Designing a minibinder against a Rhodococcus flavin reductase like protein

How can a small protein grip a surface that mixes water-loving carboxylates with aromatic rings, arginines and exposed strand backbone? Polar groups that lose their water need new partners, while nonpolar patches need a close fit. This site on a flavin reductase like domain-containing protein from an unclassified Rhodococcus poses both demands.

Target sequence: MKSMESHETPMAFNASMLRKSFGHVPSGVVALCALVDEEPVGTVLSTFIPVSLDPPLVAVSLQNGSRTWNTLRDRPRLGVTILSESQGIIARSLAAPGPDRFKDVDYAAFDSDAIRIGGGVGYFECALRSEHQAGDHVLAVMDVHSVDVVTPRLPLVFHCSDFVAIGGKQTAA

Starting binder, 77 residues: MTVKQRLLYKLLQKIGDFSSNPEAIASSNNTFIQVFISEDKAKSYVKEIKSDFDSSDYKLTMKKKSNGKYQVTVKVL

Co-folded model of the target and the binder:
């Protein structure tokens, strides 16, 4: 039934209000990276979701038209690094537009071309399994092929448009 | 430890990490790549690998990338 919603029913919120409201949900911060033609390509996402233990699945949400995702989605393996509380500057650098996002980023790459960002909490080596359109984003579900966690590091958190530490302590800058 | 595990450990140390599960990571990878801004740091890393590992256990290449950085690739033989 194509009814009342086509008559511009007033909404109680707009995109700006919704973005602010979403920001109150704290999230982890991951770097999604791989080599493409021997050059590091990657981005930072706050939408990482552990999905399933068996089969081992994770997911990330990426904006429609993301040039970085369009470059990465065809790679046989992708590296996902859980960034640590000390890596706010690195997260900003990797999220920034423009060339050489990796200028001052320590990383390792493997024969799968997956990239691990150094200094993180953990690392997943993943492969794209499926993509699902979800409004203005795509949800990318990925198989996990290997995992490593560096304890006792604490994760970087994204909250209200800011990078914070779990214990309420500010990240050193 | 296997040669792959030792190489993985060396690589991870260079990026400020260590592995809680090196066997799982090492078993799925034969090539380890590190990129350096400084040529001197890249050469130092190469020297460490040559010092710590038998030359019959790996193949090593170093090259300058188009962005001016230095890539060291170590492949387990």
């Amino acid at each position: 039934m194509k009814s009342m919603e086509s008559h511009e029913t007033p909404m109680a919120f707009n995109a700006s209000m919704l973005r602010k409201s979403f920001g109150h949900v704290p999230s982890g911060v991951v770097a999604l990276c791989a080599l493409v033609d021997e050059e590091p390509v990657g981005t930072v996402l706050s939408t990482f979701i552990p999905v399933s233990l068996d089969p081992p699945l994770v997911a990330v949400s990426l904006q429609n038209g993301s040039r970085t995702w369009n470059t990465l989605r065809d790679r046989p393996r992708l590296g996902v690094t859980i960034l640590s509380e000390s890596q706010g500057i690195i997260a900003r650098s990797l999220a920034a537009p423009g060339p050489d996002r990796f200028k001052d980023v320590d990383y390792a790459a493997f024969d799968s071309d997956a990239i691990r960002i150094g200094g993180g909490v953990g690392y997943f080596e993943c492969a794209l399994r499926s993509e699902h359109q979800a409004g203005d984003h795509v949800l990318a579900v990925m198989d996990v092929h290997s995992v490593d966690v560096v304890t006792p590091r604490l994760p970087l958190v994204f909250h209200c448009s800011d990078f914070v530490a779990i214990g309420g302590k500010q990240t050193a800058a | 430890m296997t040669v792959k595990q030792r190489l993985l450990y060396k690589l991870l140390q260079k990026i400020g990490d260590f592995s809680s599960n090196p066997e799982a990571i090492a078993s799925s990878n034969n090539t380890f790549i590190q990129v350096f801004i400084s040529e001197d740091k890249a050469k130092s890393y190469v020297k460490e690998i040559k010092s710590d590992f038998d030359s019959s256990d790996y193949k090593l290449t170093m090259k300058k990338k188009s962005n001016g950085k230095y890539q060291v690739t170590v492949k387990v033989l």

All structures and effects on binding described here are computed predictions, not laboratory measurements. Each variant mutates the baseline, the best binder so far, and is compared with it.

1. Problem: Do I25R and N30Y undermine what the baseline does well? Solution: Yes, predicted binding weakens, and both are dropped. Binder Ile25, in helix 2, rests against target Phe110 and Asp148, while the loop backbone of binder Asn30 hydrogen-bonds to target Asp111. The variant cannot be placed reliably, so its contacts offer no explanation.

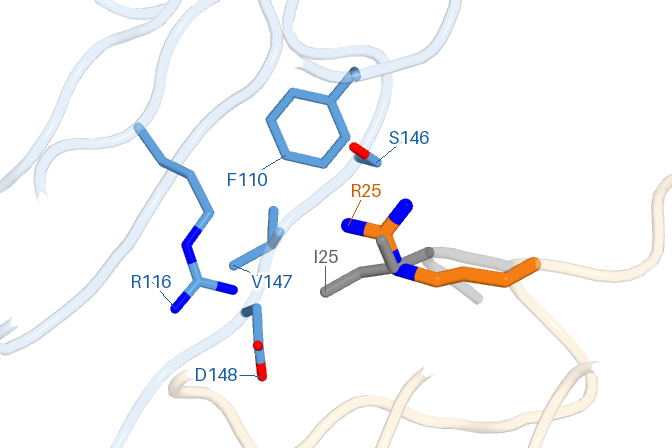
I25R beside target Phe110, Arg116 and Asp148, with the old side chain gray, the new one orange and target residues blue. Only one of the repeated predictions is pictured each time, with dashes for its possible hydrogen bonds; the text counts only contacts that most of the models share.

2. Problem: Should I worry that N30K and K69W might wreck binding? Solution: Yes, binding is predicted to worsen greatly, and the baseline stays. Binder Lys69, in strand 3, forms a salt bridge with target Asp100, which tryptophan cannot do. That may matter, but the new pose is uncertain and the loop mutation could contribute.

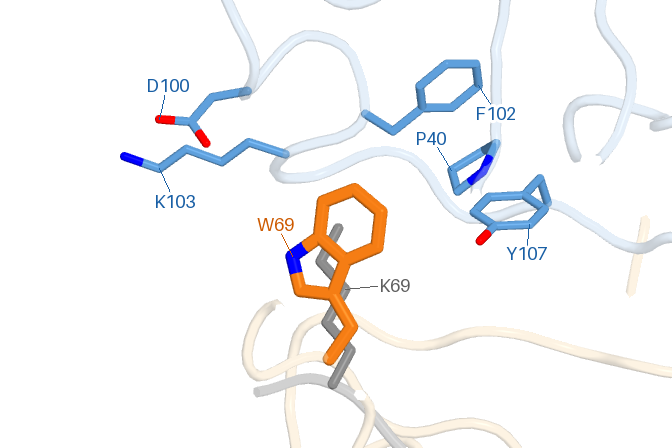
K69W beside target Asp100, Phe102 and Lys103.

3. Problem: Are I15F and F32Y harmful or helpful to the complex? Solution: Harmful, by prediction, so neither is kept. The binder's loop residue Ile15 lies against target Asp106, Tyr107, Ala108 and Gly118, and its strand 1 residue Phe32 against target Phe110. Larger side chains might fit poorly, though no dependable pose confirms this.

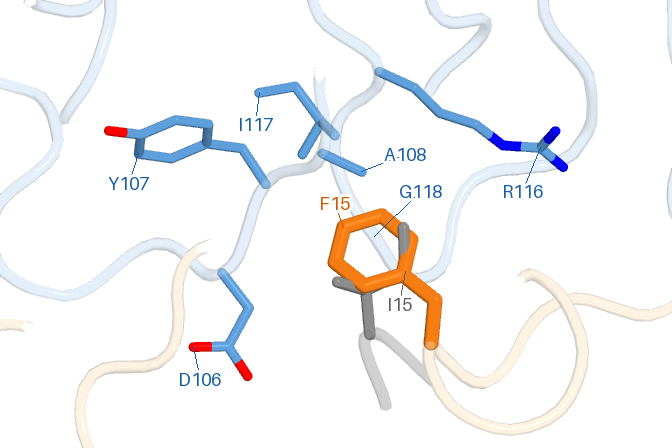
I15F near target Asp106, Tyr107, Ala108 and Gly118.

4. Problem: Is it correct that the L11K, K65R variant outperforms the baseline? Solution: No, it is predicted to fall far short and is discarded. L11K puts charge where binder helix 1 meets target Ala108. K65R keeps the charge that pairs binder strand 2 with target Glu39 but reshapes it. Without a trustworthy structure, the cause stays open.

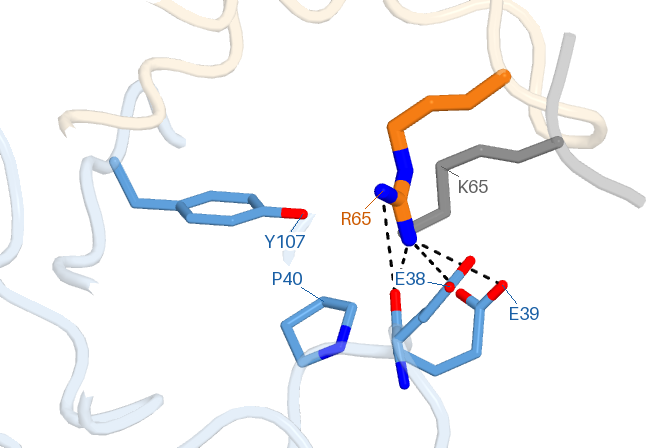
K65R near target Glu38 and Glu39.

5. Problem: What do D17N and N29F do to binding? Solution: They weaken predicted binding and are dropped. Binder loop residue Asp17 pairs with target Arg116 and Arg153, while binder Asn29 touches target Phe110. Neutralizing Asp17 plausibly costs those salt bridges, but the variant's placement is unresolved.

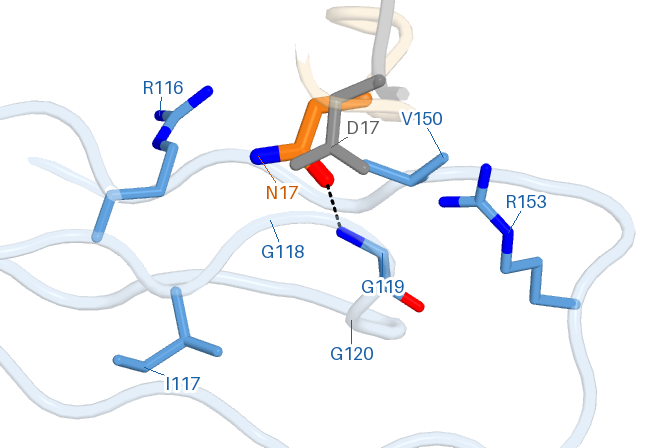
D17N beside target Arg116, Gly119 and Arg153.

6. Problem: Do S20Y and V35L undermine the baseline? Solution: Yes, modelled binding suffers severely, and neither is kept. Binder Ser20 hydrogen-bonds from a loop to target Asp148 and Val149, and binder Val35, in strand 1, leans on target Tyr107. Both replacements are bulkier, but crowding remains a guess without a reliable pose.

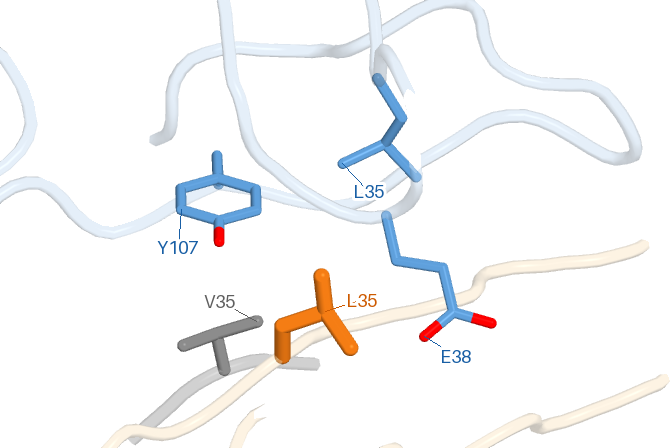
V35L near target Leu35, Glu38 and Tyr107.

7. Problem: Is there reason to fear that F18Y, I33V and Q34M spoil binding? Solution: No, predicted binding is about the same, and the baseline stays. In the binder, Tyr18 finds no lasting partner where Phe18 only grazes the target. Val33 preserves backbone pairing with target Ala109, and Met34 trades a hydrogen bond to target Tyr107 for contact with target Ala108.

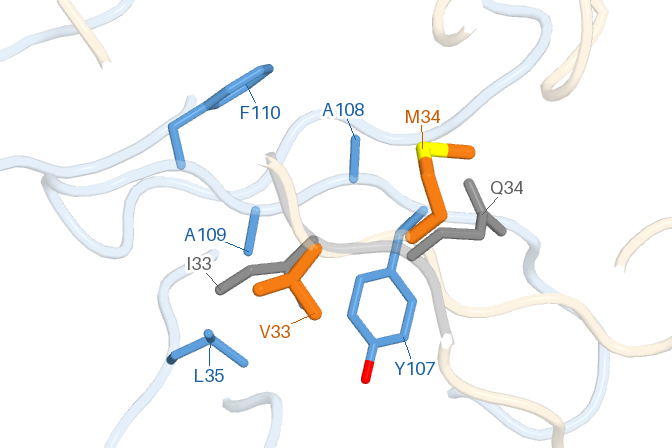
I33V and Q34M beside target Tyr107, Ala108 and Ala109.

8. Problem: Do F32R and F36E harm or help the complex? Solution: They help greatly in the prediction, giving a new baseline. Binder position 32 exchanges packing on target Phe110 for a salt bridge to target Asp113 and hydrogen bonds to the target backbone at Phe110 and Asp111. Further along binder strand 1, previously unengaged position 36 now pairs backbones with target Tyr107 and hydrogen-bonds to its side chain. Polar partners seem to suit this edge, but the whole binder shifts, and neither mutation earns sole credit.

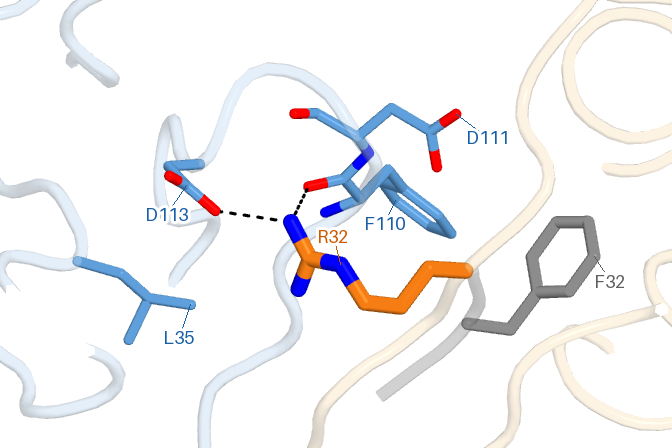
F32R near target Phe110, Asp111 and Asp113, with the old binder laid onto the new pose.

9. Problem: Is it correct that E36K with K41R beats the baseline? Solution: No, it is predicted to underperform and is dropped. Binder Arg41, in helix 3, preserves a salt bridge to target Asp106. Binder Lys36 retains backbone pairing with target Tyr107 but loses the side-chain hydrogen bond, and binder Arg32 loosens its hold on target Asp111. These losses may explain the decline.

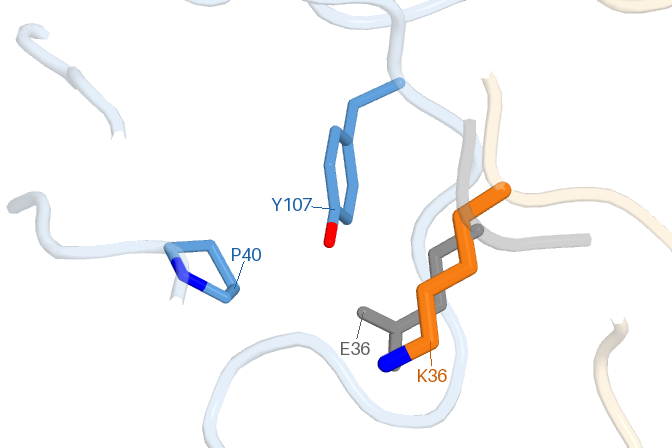
E36K beside target Pro40 and Tyr107.

10. Problem: What do I37Y and K69R do to binding? Solution: They strengthen predicted binding, and both carry forward. Binder Tyr37, in strand 1, rests on target Asp106 as isoleucine does. Binder Arg69 keeps lysine's bonds to target Val105 and Asp106 and adds packing against target Lys103 and Asp104. Its broad guanidinium may suit this acidic loop, although the mutations are not tested separately.

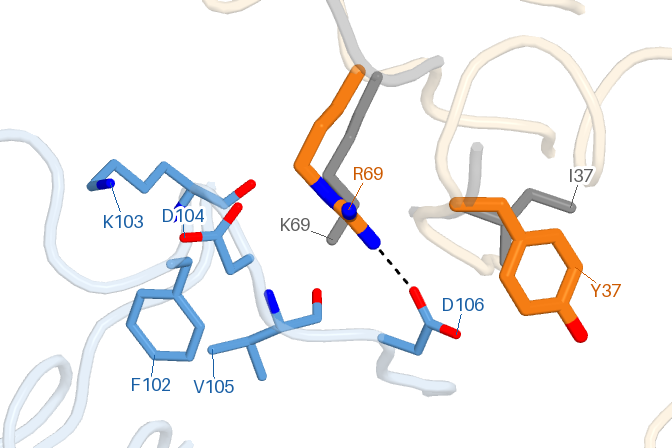
K69R and I37Y near target Lys103, Asp104, Val105 and Asp106.

11. Problem: Do I25L, Q34K and E36N undermine the baseline's strengths? Solution: No, they are predicted to build on them, and all are adopted. Binder Lys34 gives up glutamine's side-chain contacts for salt bridges to target Glu38 and Asp113. Binder Asn36 preserves the bonds to target Tyr107, and binder Leu25 reaches target Arg116 as well as Phe110. A more positive strand plausibly complements the acidic surface.

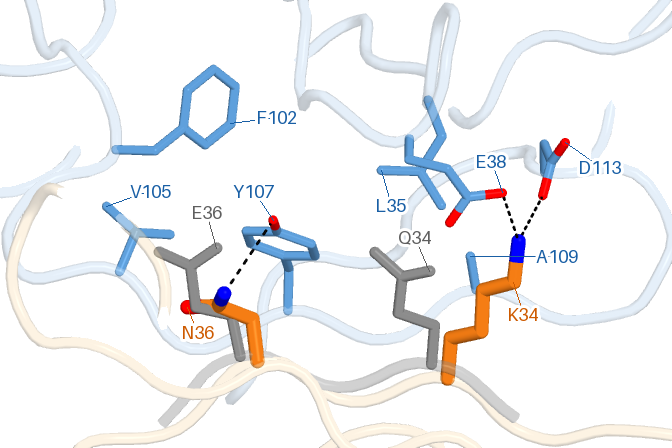
Q34K and E36N beside target Glu38, Tyr107 and Asp113.

12. Problem: Should I worry about L12R and S20V? Solution: Yes, binding is expected to worsen, so the baseline stays. Binder Arg12, in helix 1, loses leucine's contact with target Phe110. Binder Val20 loses serine's hold on target Asp148, Val149 and Val150. Charging a nonpolar contact and removing a bonding hydroxyl could each be costly.

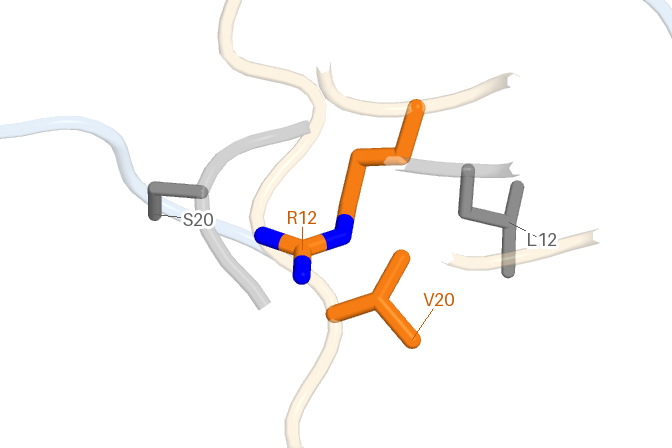
S20V and L12R, with the old binder laid onto the new pose and no target residue near enough to draw.

13. Problem: Are N67A and R69H harmful or helpful? Solution: Harmful to modelled binding, and both are discarded. Alanine removes the hydrogen bond from binder loop position 67 to target Asp100. Binder His69 offers target Asp106 a hydrogen bond in place of a salt bridge. Mostly neutral histidine probably matches this acidic patch less well.

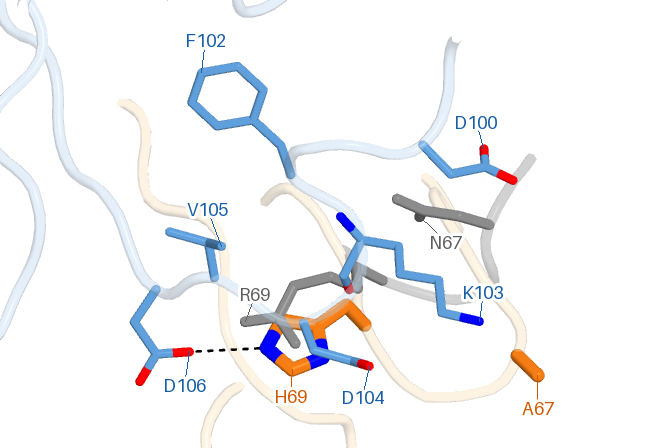
R69H and N67A near target Asp100, Asp104 and Asp106.

14. Problem: Is it correct that L25R with Y37F outperforms the baseline? Solution: No, predicted performance is on par, and neither is adopted. Binder Phe37 still meets target Asp106, suggesting the hydroxyl is dispensable. Binder Arg25 leaves target Phe110 and Arg116, but the pose moves and binder Leu11 settles against target Ala108 and Phe110, perhaps compensating.

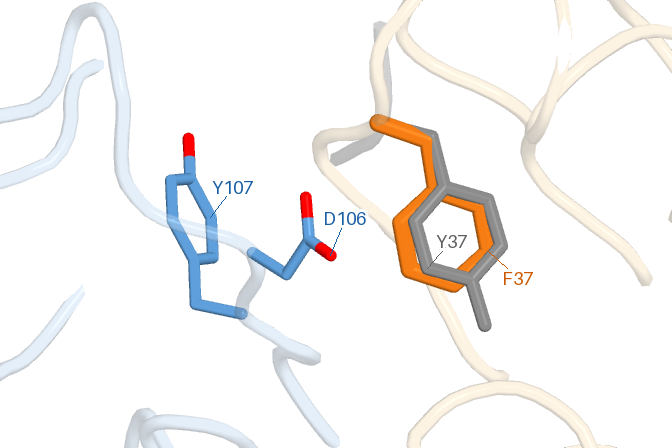
Y37F beside target Asp106 and Tyr107.

15. Problem: What do L25N, R32V and K65F do to binding? Solution: They weaken it in the prediction and are dropped. Binder Val32 keeps only a backbone bond to target Asp111, and binder Phe65 merely brushes target Glu38 and Glu39. The lost salt bridges to target Asp113 and Glu39 likely outweigh new hydrogen bonds from binder Asn25 to target Arg116 and Asp148.

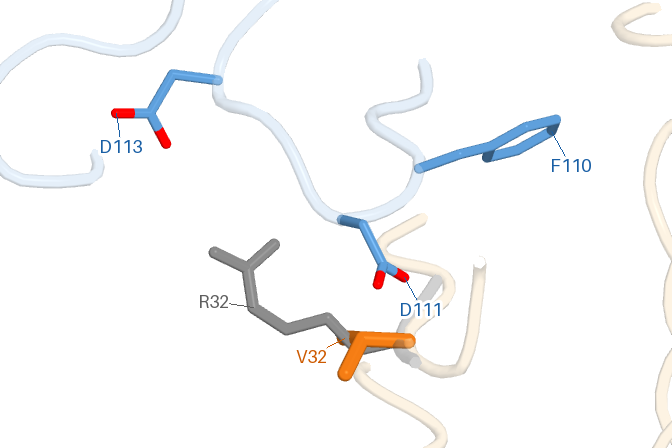
R32V near target Phe110, Asp111 and Asp113.

16. Problem: Do F18Q and Y37M undermine the baseline? Solution: Yes, computed binding declines, and neither is kept. In this baseline, binder loop residue Phe18 nestles against target Asp106 through Ala108 and Arg116 through Gly118. Glutamine abandons that patch, and binder Met37 scarcely reaches target Asp106. Lost ring packing is a likely cause.

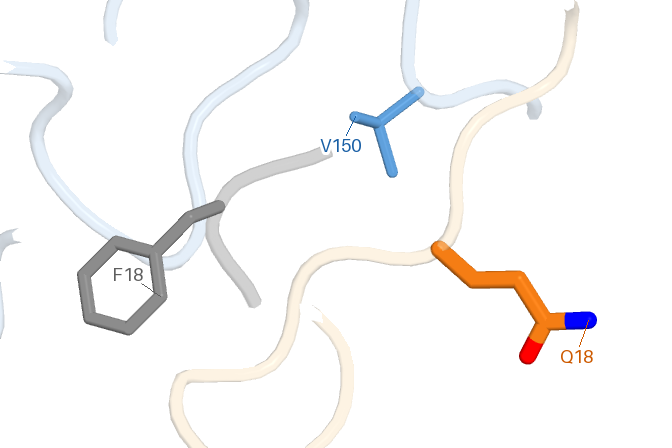
F18Q near target Val150, with the old binder laid onto the new pose.

17. Problem: Need I fear that F18L and S20Q damage binding? Solution: Yes, it is predicted to worsen, and the baseline stands. Binder Leu18 retains only target Gly118 as a partner, and binder Gln20 loses the hydrogen bonds to target Asp148 and Val149. Leucine may be too small for its patch, and glutamine too long for serine's place.

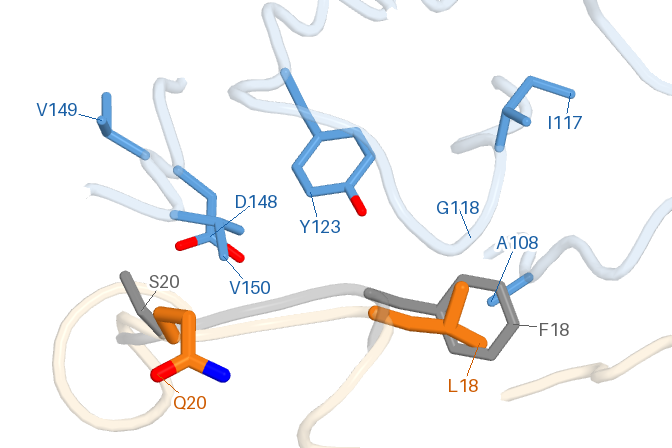
F18L and S20Q beside target Gly118, Asp148 and Val149.

The best design is variant 11, which carries I25L, F32R, Q34K, F36N, I37Y and K69R. Its modelled interface is confident, and it is predicted to bind far better than the start.

Final sequence: MTVKQRLLYKLLQKIGDFSSNPEALASSNNTRIKVNYSEDKAKSYVKEIKSDFDSSDYKLTMKKKSNGRYQVTVKVL

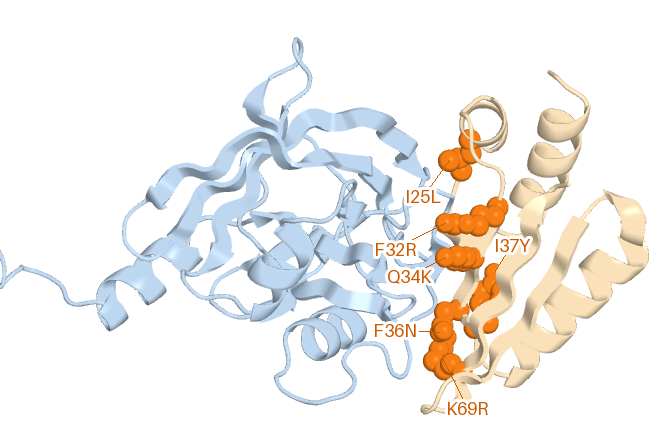
The final complex, with the target pale blue, the binder pale orange and side chains that differ from the start as orange spheres.

The predictions favor a binder strand that pairs backbones with target Tyr107 and Ala109, surrounded by positive side chains. On the binder, Arg32 and Lys34 serve target Asp113, with Lys34 also reaching target Glu38. Binder Lys65 meets target Glu39, and binder Lys41 and Arg69 meet target Asp106. Binder position 36 appears to prefer a side chain that hydrogen-bonds to target Tyr107, such as asparagine or glutamate.

Elsewhere on the binder, they favor Asp17 facing target Arg153, a phenyl ring at 18, a small hydroxyl at 20 for target Asp148, and leucine at 12 against target Phe110. Positions 25 and 37 seem more tolerant. Because the mutations come in groups, these preferences are inferences, but the predictions argue against removing the salt-bridging charges, shrinking binder Phe18 or enlarging binder Ser20.